The target is a thioredoxin-like fold domain-containing protein from Pseudomonadota.

Target sequence: MYHMPGQTLAKTVAAAALSTTVLWCGMAQAAELVMFEQAGCVYCQRWERDVGALYEKTDEAKALPLRRVDIQQQKMSGIALASPVRFTPTFIVVDNGREIGRITGYSNDNAFWGLLDALAAKLQTAARELNRI

Starting minibinder: GLSSSTLIRRYRREALRIYEELKKNLKPGEAVARAKRAIEKFKEELLRDGVSESRARAFAEVMKEYVEEDGRRQ

The predicted pose of the binder on its target:
Amino acid sequence: MYHMPGQTLAKTVAAAALSTTVLWCGMAQAAELVMFEQAGCVYCQRWERDVGALYEKTDEAKALPLRRVDIQQQKMSGIALASPVRFTPTFIVVDNGREIGRITGYSNDNAFWGLLDALAAKLQTAARELNRI
Amino acid sequence: GLSSSTLIRRYRREALRIYEELKKNLKPGEAVARAKRAIEKFKEELLRDGVSESRARAFAEVMKEYVEEDGRRQ
């Protein structure tokens, strides 16, 4: 015979709710995908055709909303860039105003998505380390 | 196989072709409703062709929004 102890209801629910709320709030912060672009950029136009036309409706965009920045305005972007952006398109995953990583250039959609998935995983690893405190 | 973007562009073109034909024969609301059903069918075909659920859903949402907006202008 099993016993279901009753003590789990009162204390476990309260502790779980507080812990879950704090964790979710911390993980919901200001992550974004920033695309550095410029007028006349052929590879930016290819990305728009292949990926950009759909991006805002994807699950990836929910985690990393897109912000477009003209490369001439990168100093006005508010991002602590790891290095200057020199090529368009350049995509930077940003968390709390800091660069987590970047994708320089565009070759094809499969490569873009694979690289973006890797950067999203890197962001998740950083969040996990923060929660260890 | 073909890339996700190549498949999506082909189905987008076909959905637009169908919608333009429906507009010739139906009132705007009816044309939009039938176009949406065709778009859902194309989403299912994208899934069978190996396009991710996220991207196939995004295709359908973009196309439905387009035909809905165009139908309101008619």

Every structure and outcome here comes from a computer prediction, not a laboratory measurement.

The first mutant carries two binder substitutions, R9K and V62L, and predicted affinity decreases sharply. In the starting design, R9 on helix 1 forms a salt bridge with the target's D50 and lies against its R49, despite their shared charge. The binder's V62, on helix 3, only grazes target residues A53, L54 and K57. The mutant has no reliable placement on the target. Lysine may lack arginine's reach, or leucine may be too bulky.

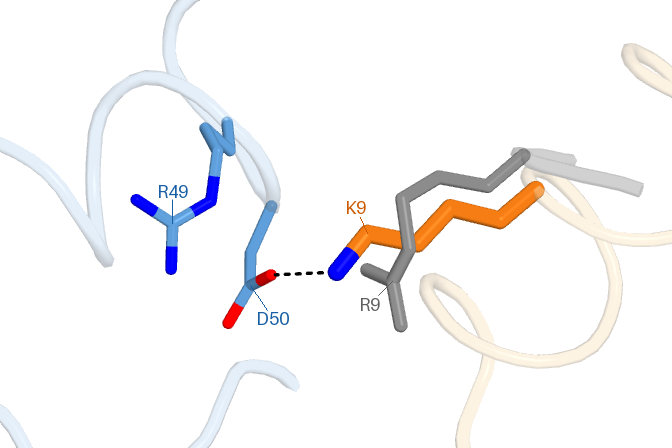
R9K beside target R49 and D50, with the old side chain in gray, the new one in orange and the target's residues in blue. Each close-up shows one of several predicted models, with close polar atoms joined by dashes; a bond that most other predictions lack is treated as absent in the text.

Back on the starting design, E65R is predicted to bind far worse. The original glutamate on helix 3 makes a salt bridge with the target's K57. Arginine turns that attraction into a likely repulsion, which may be why no dependable complex emerges.

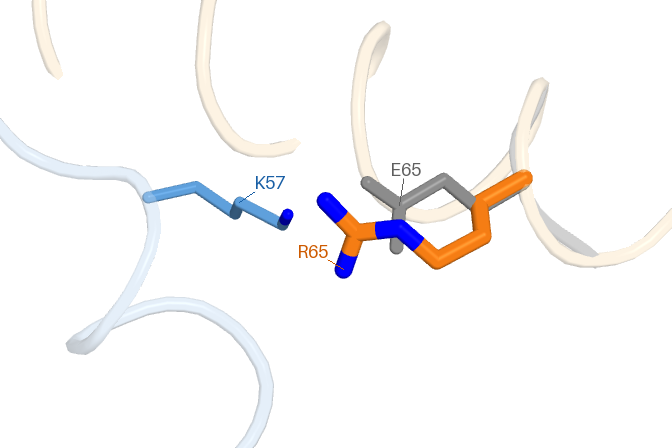
E65R laid onto the earlier pose, with target K57.

Pairing A58W with E65D greatly reduces predicted binding. The binder's small A58 nestles against target L54, K57 and T58, where a tryptophan probably cannot fit. Aspartate keeps the charge at 65 but may fall short of the target's K57. With the mutant's position uncertain, either could be responsible.

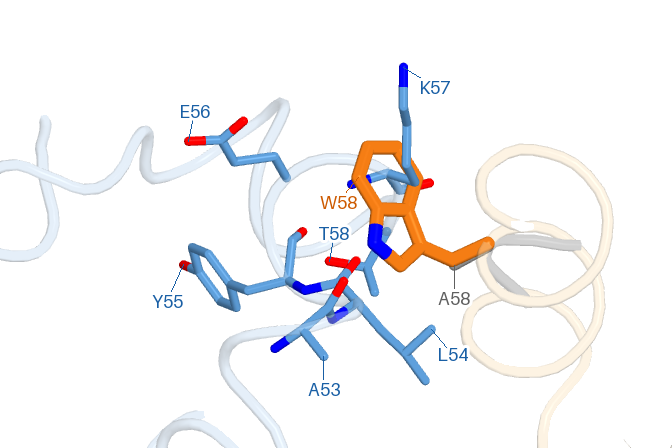
A58W laid onto the earlier pose, with target residues A53 through T58.

R9K together with R55W is predicted to strongly destabilize the complex. The binder's R55, on helix 3, pairs with the target's E60 and rests against its W113. Tryptophan offers a broad surface but no charge, and the bridge from binder position 9 to target D50 may suffer too. The new contacts cannot be modelled with confidence.

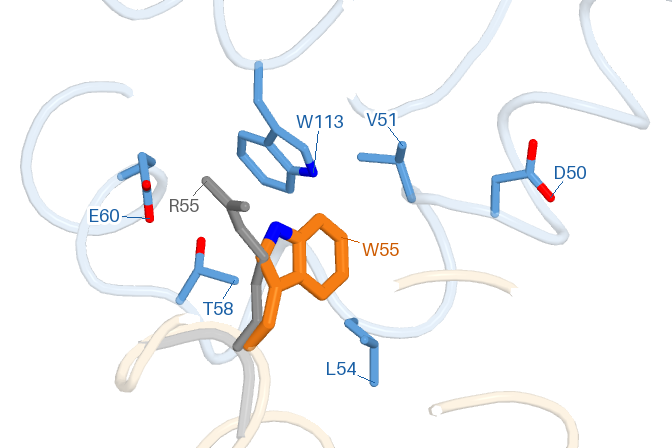
R55W laid onto the earlier pose, near target L54, T58, E60 and W113.

With I8N and S54V, predicted affinity decreases steeply, and no clear binding arrangement remains. The binder's I8 makes a hydrophobic contact with target L54, a poor match for polar asparagine. Its S54 hydrogen bonds to the target's E60 and the backbone of D59, which valine's side chain cannot do. Both losses are plausible causes.

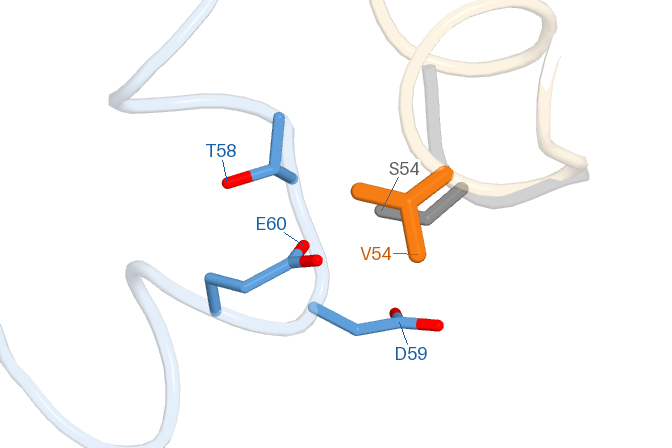
S54V laid onto the earlier pose, with target T58, D59 and E60.

The next mutant combines S4E and S5A on helix 1, and predicted binding is greatly improved. Like the serine it replaces, A5 sits against target D50 and D109 and makes a backbone hydrogen bond to D109, but the side-chain hydrogen bond is gone. The binder's S4 only brushes target D109 and N110, whereas E4 puts a negative charge near the equally negative D109. These contacts do not explain the gain. Perhaps the helix benefits, since both new residues are better helix formers than serine. This becomes the best design so far.

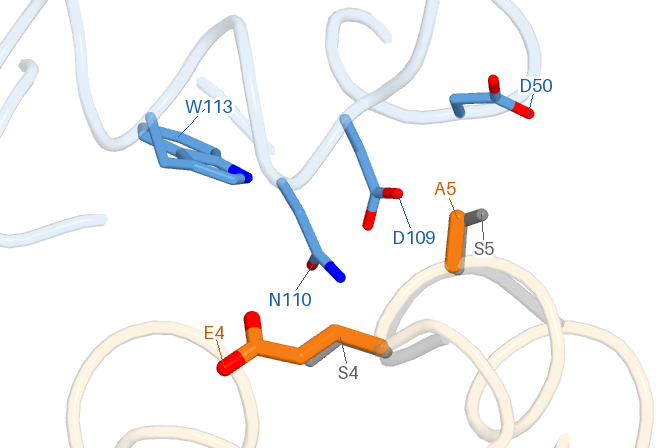
S4E and S5A, with target D50, D109, N110 and W113.

Building on it, E4S with Y66F is predicted to bind much worse. Restoring serine removes the like-charge pairing with target D109 and brings back the faint original contact. At binder position 66, neither ring consistently touches the target. The contacts again offer no explanation, and E4 and Y66 stay.

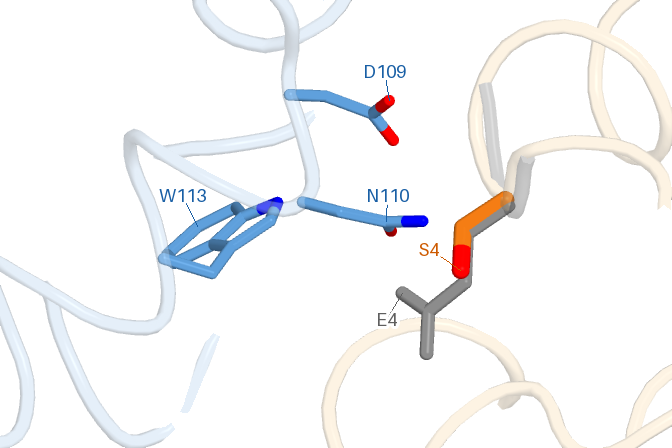
E4S, with target D109, N110 and W113.

R57V alone causes a large decrease in predicted affinity. The binder's R57, on helix 3, forms a salt bridge with the target's D59. Valine is short, uncharged and less comfortable in a helix, so the lost bridge, a weaker helix or both could account for the mutant's unresolved placement.

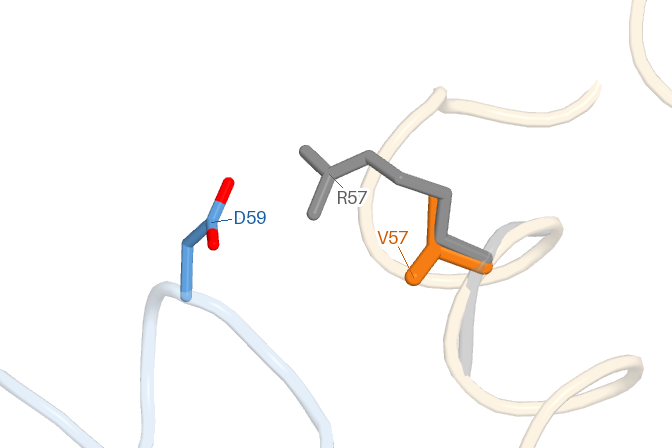
R57V laid onto the earlier pose, with target D59.

Predicted binding is severely reduced by R9A plus R55F, which leave no trustworthy model of the complex. In the best design so far, R55 lies along target L54, T58 and W113 while pairing with E60. Phenylalanine might supply some of that packing, but neither new residue can form a salt bridge, so target D50 and E60 both presumably lose their charged partners.

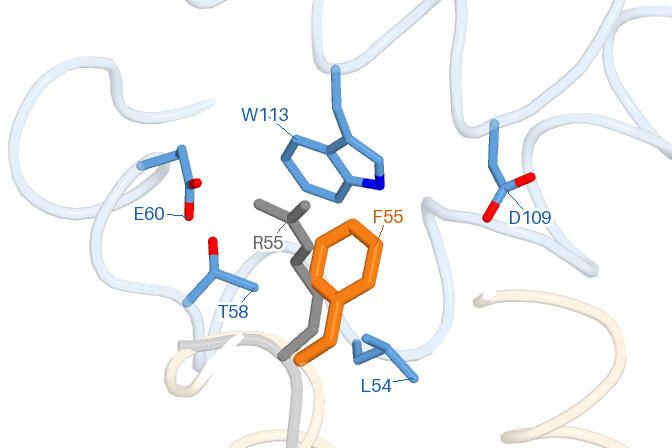
R55F laid onto the earlier pose, near target L54, T58, E60 and W113.

I8M leaves predicted binding essentially unchanged. Methionine leans on the target's L54 just as isoleucine does, suggesting that this spot accepts hydrophobic side chains of similar size but different shape. The best design so far keeps I8.

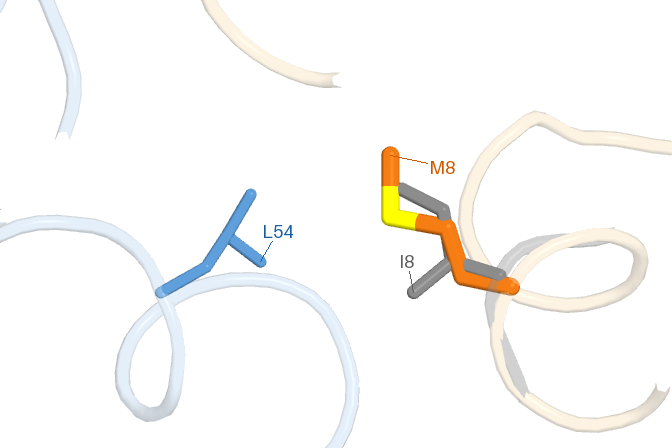
I8M, with target L54.

A mutant with R55V and E61D is predicted to bind far worse, and where it would sit is unclear. Valine has neither the length nor the charge to pair with target E60. The binder's E61 rests against target K57, a contact that the shorter aspartate may weaken.

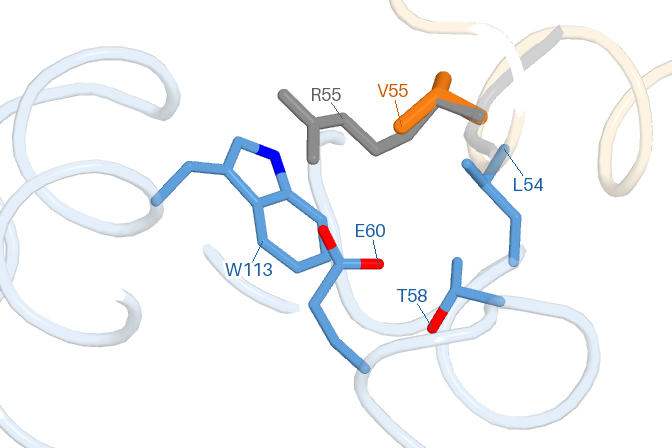
R55V laid onto the earlier pose, with target L54, T58, E60 and W113.

Combining R9V and A58E is predicted to destabilize the complex severely. Valine gives up the salt bridge to target D50, while glutamate brings bulk and charge into alanine's close fit against target L54, K57 and T58. Either could explain why the mutant finds no convincing position.

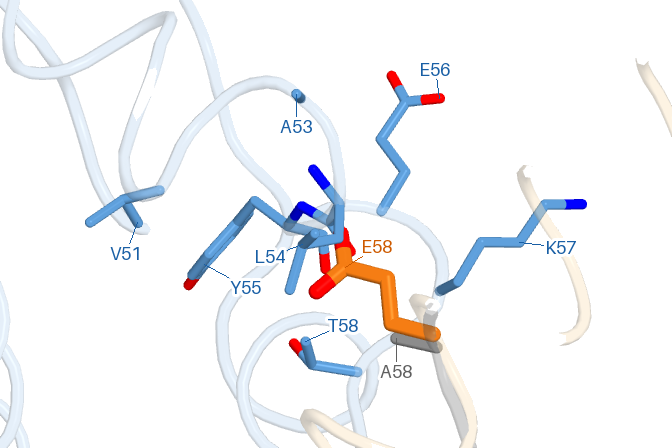
A58E laid onto the earlier pose, near target L54, K57 and T58.

With R9Y on its own, predicted affinity decreases sharply, and the new contacts are too uncertain to read. Tyrosine could in principle stack against the target's R49 without charge repulsion, but it cannot form a salt bridge with D50. That points to the bridge as an important part of the binder arginine's job.

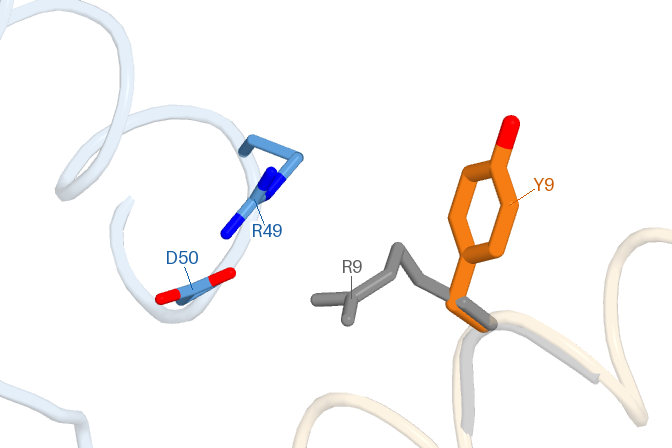
R9Y laid onto the earlier pose, with target R49 and D50.

The single substitution R55L greatly reduces predicted binding, again without a reliable structure for the complex. Leucine is chemically suited to the target's L54 and W113 but offers nothing to E60. Hydrophobic character apparently cannot replace arginine's combination of a long stem and a charged tip.

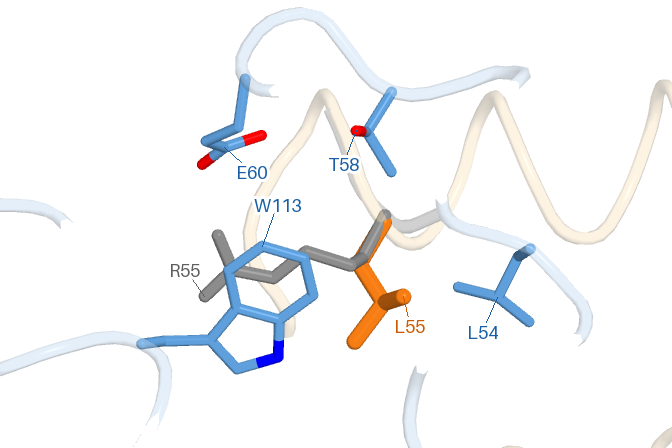
R55L laid onto the earlier pose, with target L54, T58, E60 and W113.

On helix 2, K41E and F42K together increase predicted affinity. Neither position makes lasting contact with the target before or after, so the interface gives no explanation. An indirect effect on the binder's fold or charge distribution is possible. Both substitutions are carried forward.

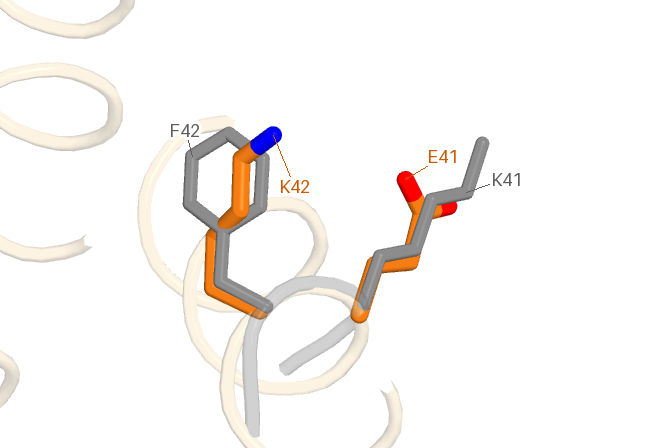
K41E and F42K, with no target residue close enough to draw.

The mutant with R9P and E65D is predicted to bind much worse. The binder shifts on the target: P9 touches target D50 and D109 without the old salt bridge, and D65 hardly reaches target K57. The binder's A5 loses its contact with target D50 and its backbone hydrogen bond to D109, and binder E4 moves away from that aspartate too. Binder R55 gains a salt bridge to target D117, while binder R12 ends up near the like-charged target R49. Proline may also distort helix 1, though the two substitutions cannot be separated.

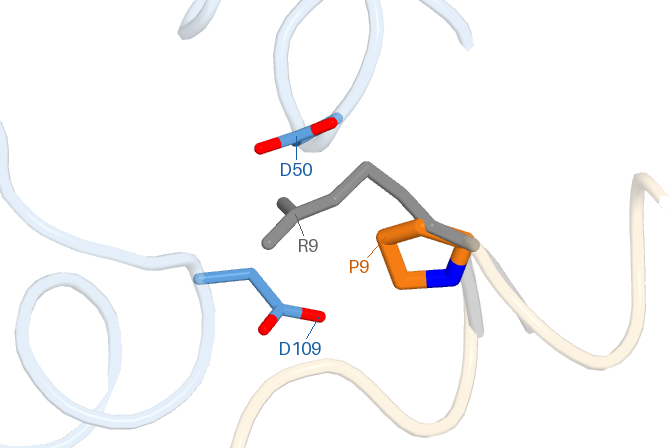
R9P with target D50 and D109, the old binder laid onto the new pose.

I18E, on helix 1, improves predicted binding. Neither isoleucine nor glutamate steadily engages the target, so the contacts do not account for it. The effect may run through the binder's own structure or overall charge. E18 joins the best design so far.

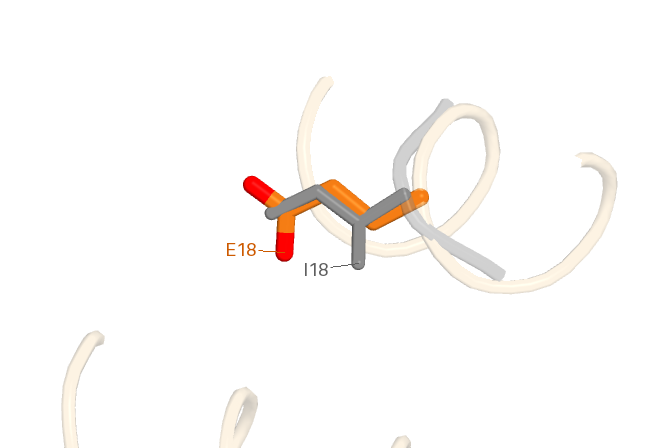
I18E, with no target residue close enough to draw.

Two charge reversals, E4R and R55E, are predicted to strongly destabilize the complex. Arginine at 4 might attract the target's D109, but glutamate at 55 would face the target's E60 with a like charge. No well-defined complex results. Trouble at 55 would fit the R55L outcome, although losing E4 may also contribute.

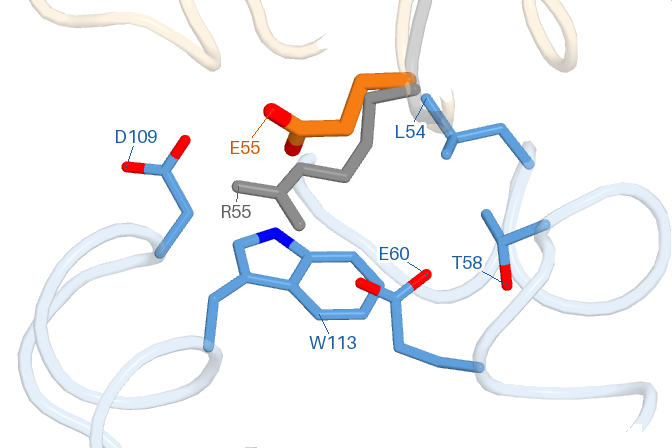
R55E laid onto the earlier pose, near target L54, T58, E60 and W113.

With D49E and Y66A, predicted binding is about the same, and neither substitution is kept. Both binder positions lack persistent target contacts before and after. The apparent tolerance for losing the ring at 66 hints that E4S drove the earlier decrease seen with Y66F, but neither mutant isolates it.

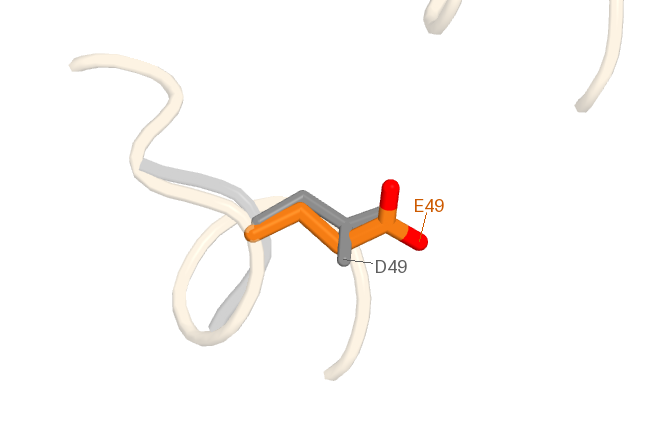
D49E, with no target residue close enough to draw.

The best design overall carries S4E, S5A, I18E, K41E and F42K. It is predicted to bind far better than the start, with a confidently modelled interface.

Final sequence: GLSEATLIRRYRREALREYEELKKNLKPGEAVARAKRAIEEKKEELLRDGVSESRARAFAEVMKEYVEEDGRRQ

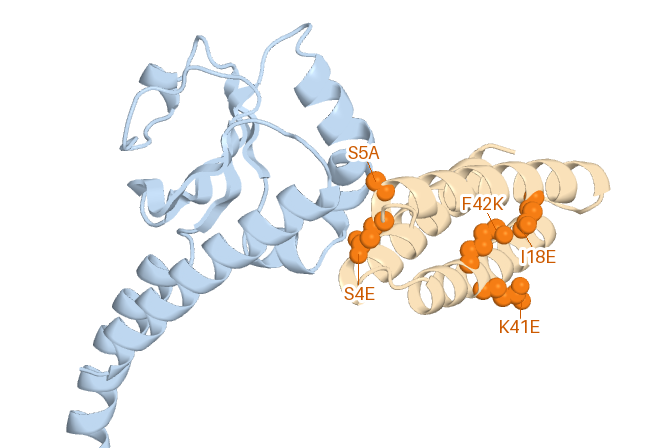
The final complex, with the target in pale blue, the binder in pale orange and side chains that differ from the start as orange spheres.

For this target, the predictions favor a binder that surrounds a small packed patch with matching charges. Four salt bridges stand out: binder R9 to target D50, binder R55 to target E60, binder R57 to target D59, and binder E65 to target K57. A single substitution at each sharply reduces predicted binding, so the favored choice is three arginines and a glutamate.

Around the target's L54, the favored binder has isoleucine or methionine at 8, a small alanine at 58 and valine at 62, which in the final complex rests against target L54 and K57. Binder S54 supplies hydrogen bonds to target D59 and E60, and binder E61 lies against target K57. Apart from I8M, changes at these positions come only in pairs, so their individual needs are less certain.

The predictions also favor E4 with A5 near the target's D109 and, away from the interface, E18 and the E41 and K42 pair. They argue against swapping the bridging arginines for hydrophobic or aromatic residues and against reversing a bridge's charge. More tentatively, they disfavor shortening the bridging side chains, crowding binder position 58 or putting proline in helix 1.